The target is an inorganic diphosphatase from bacteria, an enzyme that splits diphosphate into two phosphates. The binder is an antibody Fv, with a heavy chain (HC) and a light chain (LC), each numbered sequentially from its first residue.

Target sequence: MKKNKKDSVDVVIETPKDCRNKYAWDEKEKVFRLKKILPLGSVFPFDFGFVPGTKGGDGDPLDVLVIMDEPAFPGCVLECRIVGVLKARQTERDKKTETNDRLIGVSVLSELYSDIEDINALSENILRQIEQFFVSYNQLAGKKFEPQGWAGAEEARKLIATART

Starting binder sequence: VH: QVQLQQSGPELVKPGASVKMSCKASGYDITIGYIGWVKQRTGQGLEWIGEIRADYDTTYYNEKFKDKATLTADKSSNTAYMQLSSLTSEDSAVYFCARRGLLAWSPFDYWGQGTTVTVSS VL: DIELTQSPASLSASVGETVTITCRASGNINGNLAWYQQKQGKSPQLLVYKASNLEDGVPSRFSGSGSGTQYSLKINSLQPEDFGSYYCQHRDDNSLVTFGGGTKLEIK

This is the structural model for those sequences.
């Protein structure tokens, strides 16, 4: 299978797959901090991180959930094919609503997922479970995360291009 | 076989409320979205809103946010729309339709429509 | 908000003719457009999604095209069952759905 280098990006992993601990990069202190511990029985379903050199509407880099064979670790850089995006809005406790999209990537080195080029290749059951994770995760923080649908690789790449700094 | 079966016609007085149903068969309504569309006699289609049943999240056309209330009952695989404070402008056929999880997903299955007649 | 303008509003044609219906968006919609057919007294049925993708089971005489703000539905060699109304539809990034005003296709 030929890689298309033009279509991949680097993703810095913050929180590993299957982890209850949410880690996040602290830009001011240049360290990873434990930001939150998920409730018992809840873990990140896949590696979660960001695309460096991007800035979303909230001023932070774009978030990516990376489907992986095994968990990475905080600070690990993965070369990823971006295969889609979960379009979503998030309503804060003060009722302010903002765009809160989540990119979906696959490591270019993945053995199990090497044939996934677009979100359309993933089962709706997996997509639904990813949605349920983010809805539940945000609800426990007093936030309403509202999935609006999934878009494919082309739309996801446009989102990244728009967000490049 | 995916099917959406809507409740029967309604004849109602101005100022009243009406609640209509959209029962799904052949699939689980918690997968994807159920949308609602208004069509007045001889006129075009107008989107009212949609619901994601497994999260009870709703999205409304601003024009209808004070007119329509969308709900769902997962155990009966049924979506509902209630229209309040009815006027003659609300006399129409109302369709339910489903869409999948993709953002560009169109309405691929439609109910047969429920006719609401608001009589003076 | 995006507005969709369909033309013509009505159209008479004979069986065997080729017709084209257009949908113009008030701003760039990046191909996020669907086409529906509604026969008299029936619910709408999906024909085309994402501007040019034909829904399974729709005859190949139907085709969609366009980009940016200009979109078309073409029906080659009209059949008796093709008469009815046609609607374009767009869904924006905030899930807001807009329908065009419709095109009524009648037997000449």

The structures and the binding outcomes below are all computed from predicted models; none is measured. In the starting model, the heavy chain makes most of the contacts. HC Arg52 forms a salt bridge with target Glu131, and HC Tyr55 lies against target Glu131, Gln132 and Pro147. HC Tyr33 and HC Tyr59 both hydrogen-bond to the backbone of target Pro147. In the third heavy loop, HC Leu101 and HC Ala103 pair backbone to backbone with target Trp150, while HC Leu102 and HC Trp104 rest on target Ile119 and Gly152. Each step below changes the best design so far.

Does HC L101G/LC N94Y/LC S95T strengthen or weaken the complex with the target? HC Leu101 covers target Leu127 and shares a backbone hydrogen bond with target Trp150. LC Asn94 has no lasting contact, and LC Ser95 only grazes target Gln148.

Prediction: Weakens it, so the starting design stays. The new side chains cannot be placed reliably. Glycine has no side chain to cover Leu127, which may contribute, but the three mutations are not separated.

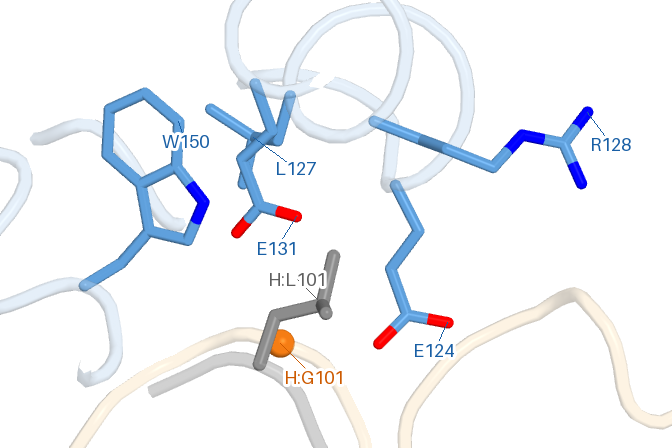
HC L101G, with the old side chain in gray, the new one in orange and target residues Glu124, Leu127, Arg128, Glu131 and Trp150 in blue. Each close-up shows one of several predicted models, with close polar atoms joined by dashes; the discussion ignores those that don't recur across predictions.

Would the LC D92K variant bind the target better or worse than the running best? LC Asp92, in the third light loop, has no steady contact with the target, and the mutation reverses its charge.

Prediction: Worse than the reference; the mutation is dropped. The lysine has no dependable position in the model, and the contacts do not explain the loss.

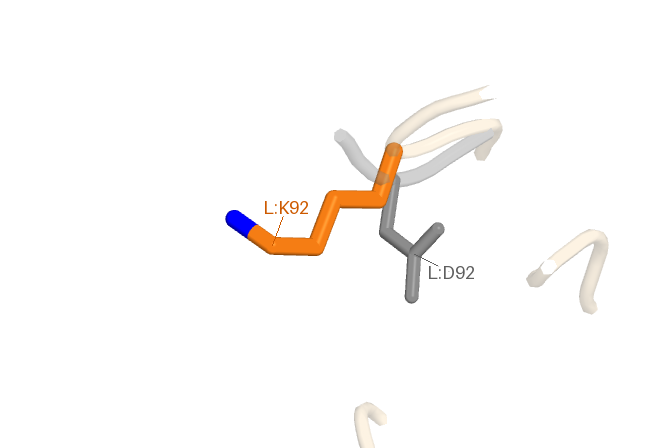
LC D92K laid onto the earlier design's pose, with no target residue close enough to be drawn.

How does HC L102H change affinity for the target? HC Leu102, in the third heavy loop, sits against target Ile119. Histidine is more polar and has an aromatic ring.

Prediction: Probably leaves it unchanged, and the best design so far keeps leucine. The histidine still rests on target Ile119 and adds a hydrogen bond to target Asn120. Perhaps the polar contact offsets the loss of a greasier side chain.

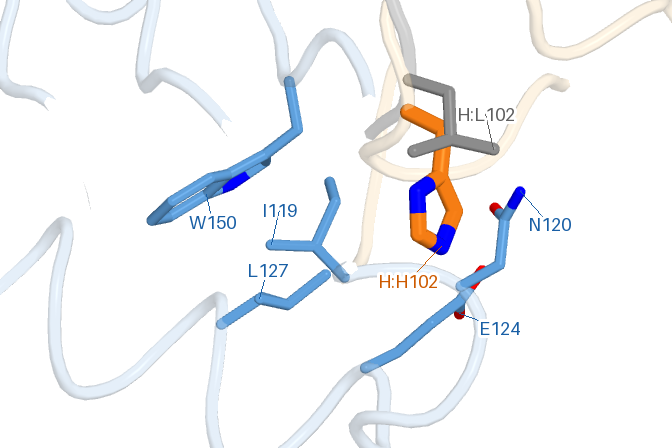
HC L102H, with target residues Ile119, Asn120, Glu124, Leu127 and Trp150.

Hypothetically, would HC Y33Q/HC R99T/LC N94S make this binder worse at binding the target or better? HC Tyr33 hydrogen-bonds to the backbone of target Pro147. HC Arg99 lightly meets target Gln148, and LC Asn94 has no steady partner.

Prediction: Worse, so none of the three is kept. No new contact can be read with confidence. Losing the tyrosine's hydrogen bond may matter, but the group does not show which mutation does the harm.

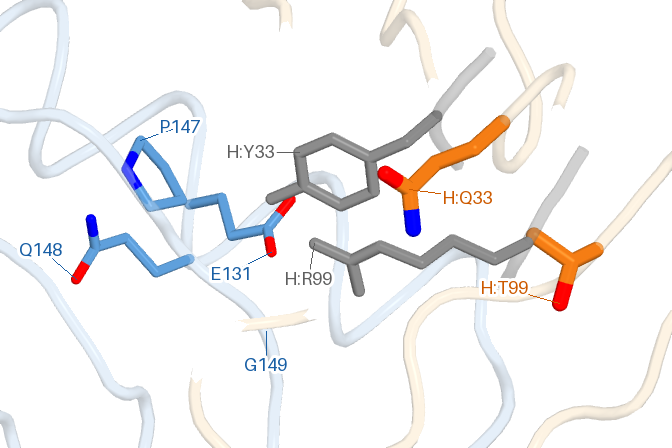
HC Y33Q and HC R99T, with target residues Glu131, Pro147, Gln148 and Gly149.

Does HC Y33N/HC D54E/LC N32Y strengthen or weaken the complex with the target? HC Tyr33 again gives up its hydrogen bond to the Pro147 backbone. HC Asp54, in the second heavy loop, just reaches target Gln132, and LC Asn32 has no steady contact.

Prediction: Strengthens it, and all three mutations carry forward. HC Asn33 makes no lasting contact, but HC Glu54 forms a salt bridge with target Arg128, and HC Ile31 now rests on that arginine too. LC Tyr32 only brushes target Gly152. The longer acidic side chain at 54 is a plausible source of the gain, though the step does not isolate it.

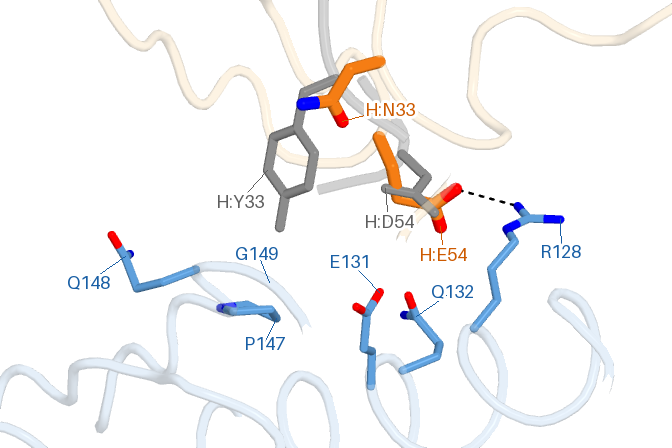
HC D54E and HC Y33N, with target residues Arg128, Glu131, Gln132, Pro147, Gln148 and Gly149.

Would the HC R52Q/HC Y55T/HC G100D variant bind the target better or worse than the running best? HC Arg52 pairs with target Glu131 despite having target Arg128, a like charge, nearby. HC Tyr55 lies against target Glu131, Val135 and Pro147, and HC Gly100 comes close to target Glu124.

Prediction: Much worse than the reference; all three are dropped. The replacements have no trustworthy placement. The group removes a positive charge and an aromatic ring and sets a negative charge near Glu124, any of which could hurt.

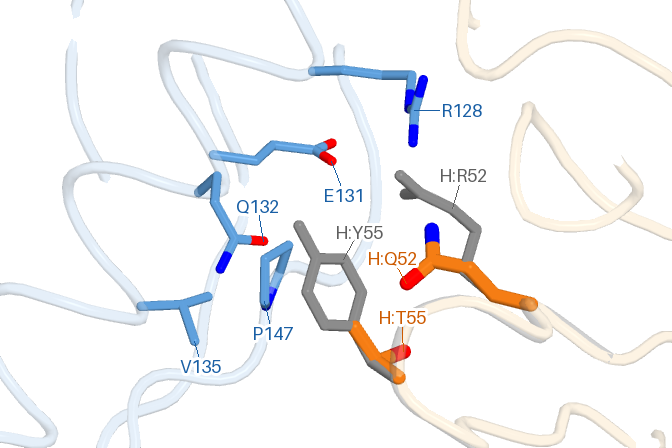
HC Y55T and HC R52Q laid onto the earlier design's pose, with target residues Arg128, Glu131, Gln132, Val135 and Pro147.

How does HC G100P/LC R91Y/LC D93L change affinity for the target? HC Gly100 touches target Glu124 only lightly, as LC Arg91 does target Gln148. LC Asp93 sits near target Glu155, which carries the same negative charge.

Prediction: Probably lowers it, by a large margin, so the best design so far is unchanged. The model does not settle the new side chains. Removing the like charge at LC 93 does not rescue the group, and proline's rigidity at 100 is one possible cause.

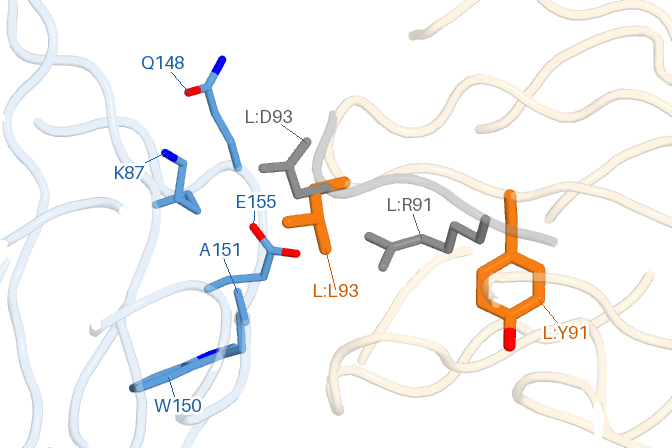
LC D93L and LC R91Y, with target residues Lys87, Gln148, Trp150, Ala151 and Glu155.

Hypothetically, would HC I31Y/HC Y55Q/HC G100Y make this binder worse at binding the target or better? HC Ile31 rests on target Arg128, HC Tyr55 covers target Glu131, Val135 and Pro147, and HC Gly100 lies lightly by target Glu124.

Prediction: Much worse, and nothing carries forward. The new contacts are too uncertain to describe. Losing the ring at 55 and adding bulk at 100 are both candidates, but this step cannot tell them apart.

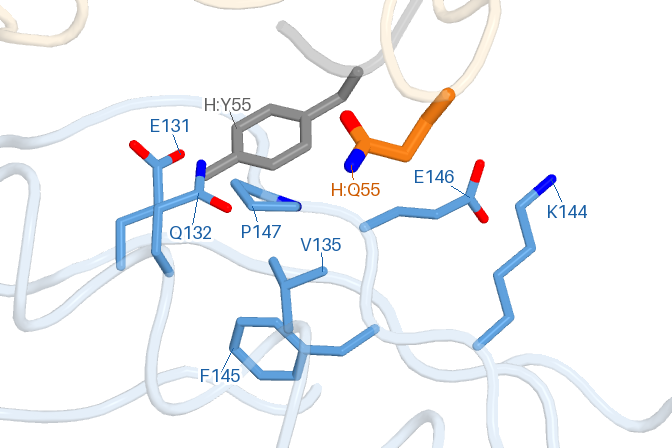
HC Y55Q, with target residues Glu131, Gln132, Val135, Lys144, Phe145, Glu146 and Pro147.

Does HC A103G strengthen or weaken the complex with the target? HC Ala103 shares a backbone hydrogen bond with target Trp150, and the mutation removes only a methyl group.

Prediction: Weakens it, so alanine stays. The glycine's position is not predicted confidently. Glycine is more flexible than alanine, so the loop may hold its shape less well.

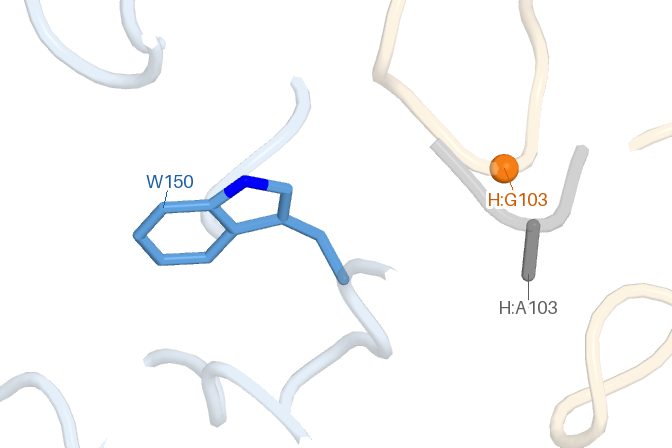
HC A103G, with target residue Trp150.

Would the HC Y55V variant bind the target better or worse than the running best? This step changes HC Tyr55 alone, the side chain resting on target Glu131, Val135 and Pro147.

Prediction: Much worse than the reference; tyrosine stays. The valine cannot be placed dependably. It is smaller and has neither ring nor hydroxyl, so it probably cannot cover the same surface.

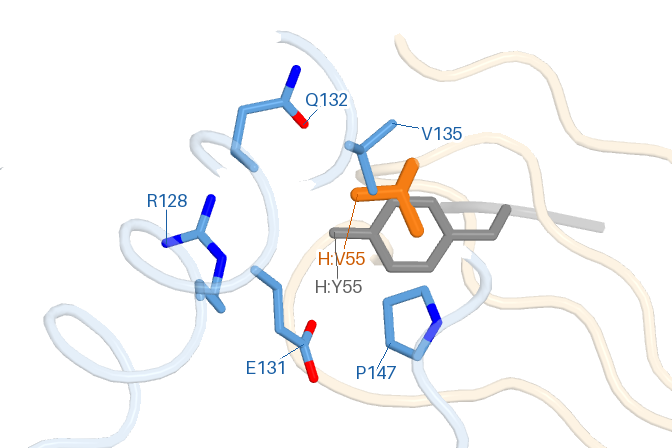
HC Y55V, with target residues Arg128, Glu131, Gln132, Val135 and Pro147.

How does HC R52S change affinity for the target? HC Arg52 forms a salt bridge with target Glu131 while lying near the like-charged target Arg128.

Prediction: Probably lowers it, and arginine is kept. No clear contact emerges for the serine. Being short and uncharged, it cannot replace the salt bridge, which seems to be worth more than relief from the nearby positive charge.

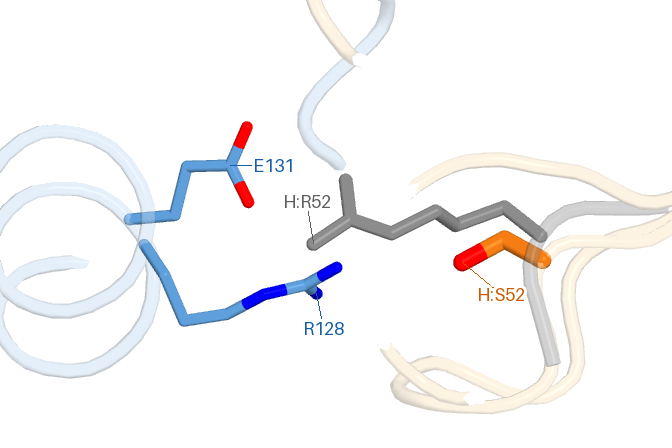
HC R52S, with target residues Arg128 and Glu131.

Hypothetically, would HC G100Y make this binder worse at binding the target or better? HC Gly100 has only a slight contact with target Glu124, and here it changes alone.

Prediction: Much worse, so glycine stays. The tyrosine finds no reliable pose. A large side chain probably does not fit where the loop runs close to the target.

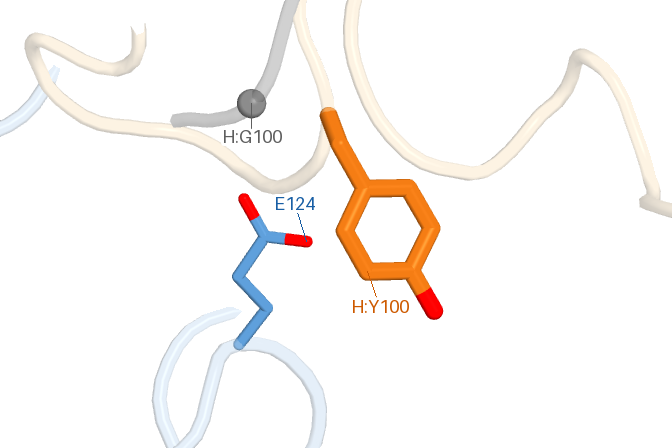
HC G100Y laid onto the earlier design's pose, with target residue Glu124.

Does HC A103D strengthen or weaken the complex with the target? HC Ala103 contributes its backbone hydrogen bond to target Trp150, and the mutation adds a negative charge.

Prediction: Strengthens it, and aspartate carries forward. HC Asp103 keeps the backbone bond, forms a salt bridge with target Lys87 and rests on target Trp150 and Ala151. The hydrogen bond from LC Ser95 to the Gln148 backbone disappears. The new pairing of opposite charges likely outweighs that loss.

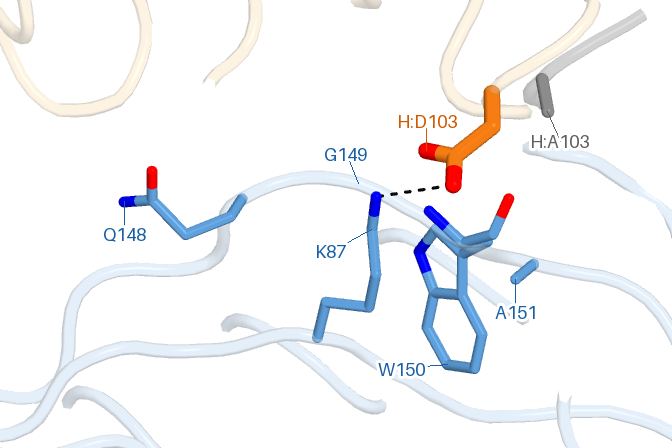
HC A103D, with target residues Lys87, Gln148, Gly149, Trp150 and Ala151.

Would the HC L102V variant bind the target better or worse than the running best? HC Leu102 now lies against target Asn120 and Trp150, and valine is slightly smaller.

Prediction: Worse than the reference; leucine stays. HC Val102 keeps target Trp150 but loses Asn120, and HC Trp104 lets go of target Ala151. HC Glu54 also comes near the like-charged target Glu131. The shorter side chain probably fills the site less well.

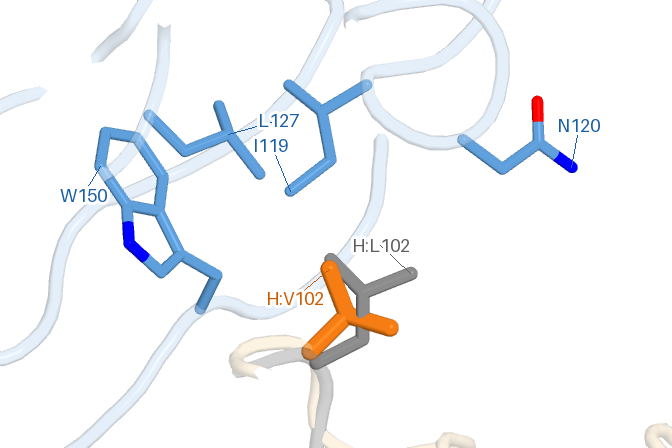
HC L102V, with target residues Ile119, Asn120, Leu127 and Trp150.

How does LC D93W change affinity for the target? LC Asp93 sits near target Glu155, negative beside negative.

Prediction: Probably raises it, and tryptophan carries forward. LC Trp93 spreads over target Lys87, Ala151, Glu155 and Leu159, and its backbone hydrogen-bonds to Lys87. HC Thr30 gains a hydrogen bond to target Arg128, and LC Asn30 gains one to target Glu155. On the other side, HC Trp104 loses target Ala151, and HC Glu54 nears target Glu131. Swapping a repelled charge for a broad aromatic surface likely explains the gain.

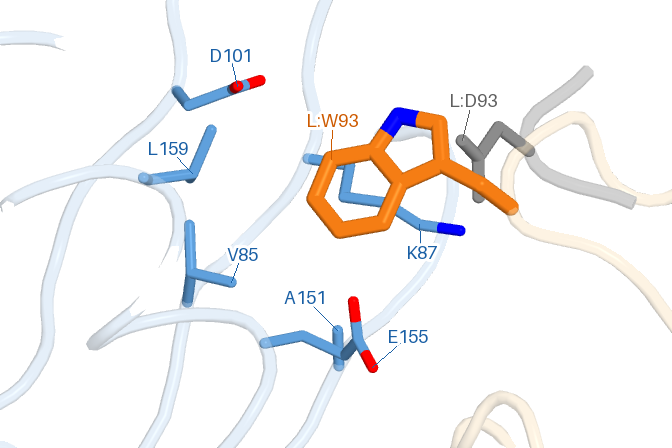
LC D93W, with target residues Val85, Lys87, Asp101, Ala151, Glu155 and Leu159.

Hypothetically, would HC N33Y make this binder worse at binding the target or better? HC Asn33 has no steady contact, and the mutation restores the starting tyrosine.

Prediction: Neither better nor worse, so asparagine stays. HC Tyr33 only skims target Gln148 and Gly149. The hydrogen bonds from HC Thr30 to target Arg128 and from the HC Leu101 backbone to target Trp150 are lost, so the slight new contact may simply offset them.

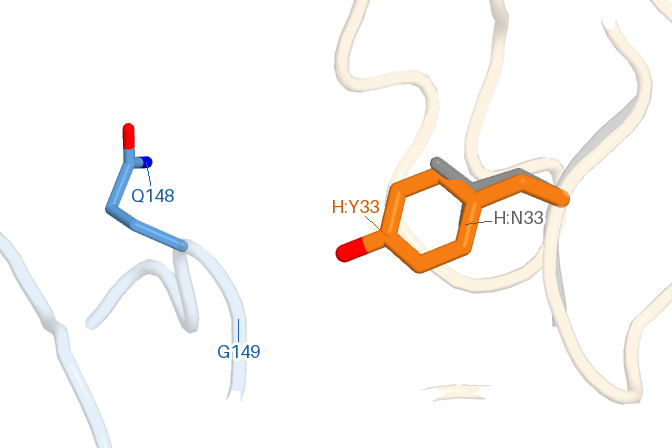
HC N33Y, with target residues Gln148 and Gly149.

The overall best is therefore the design from the LC D93W step. It carries HC Y33N/D54E/A103D and LC N32Y/D93W, and is predicted to bind far better than the start.

Final binder sequence: VH: QVQLQQSGPELVKPGASVKMSCKASGYDITIGNIGWVKQRTGQGLEWIGEIRAEYDTTYYNEKFKDKATLTADKSSNTAYMQLSSLTSEDSAVYFCARRGLLDWSPFDYWGQGTTVTVSS VL: DIELTQSPASLSASVGETVTITCRASGNINGYLAWYQQKQGKSPQLLVYKASNLEDGVPSRFSGSGSGTQYSLKINSLQPEDFGSYYCQHRDWNSLVTFGGGTKLEIK

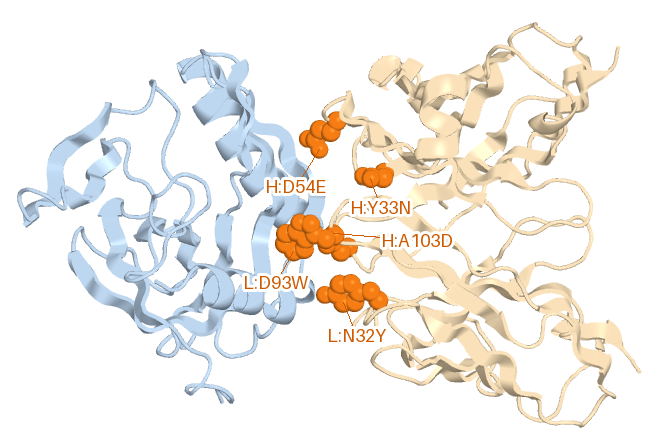
The whole final complex, with the target pale blue, the binder pale orange and the side chains that differ from the start as orange spheres.

What does this target want from a binder? The predictions favor a tyrosine at HC 55, over target Glu131, Val135 and Pro147: valine alone is much worse, and threonine and glutamine appear only in groups that fail badly. They favor arginine at HC 52 to pair with target Glu131, since serine alone weakens the complex. Glutamate at HC 54 suits target Arg128, though it is never tested by itself.

In the third heavy loop, HC 100 should stay glycine: tyrosine alone is much worse, and proline and aspartate occur only in failing groups. HC 102 favors leucine over valine, while histidine there is about neutral in the starting design. HC 103 favors an acid facing target Lys87, with glycine worse than alanine. Leucine at HC 101 looks useful, but its only replacement, glycine, comes with other mutations.

On the light chain, a broad aromatic at LC 93 suits the patch formed by target Lys87, Ala151, Glu155 and Leu159. Lysine at LC 92 is best avoided, for reasons the contacts do not show. HC 33 appears tolerant, at least between asparagine and tyrosine in the final design. Above all, the predictions warn against shrinking HC Tyr55, removing the charge of HC Arg52 or adding bulk at HC Gly100.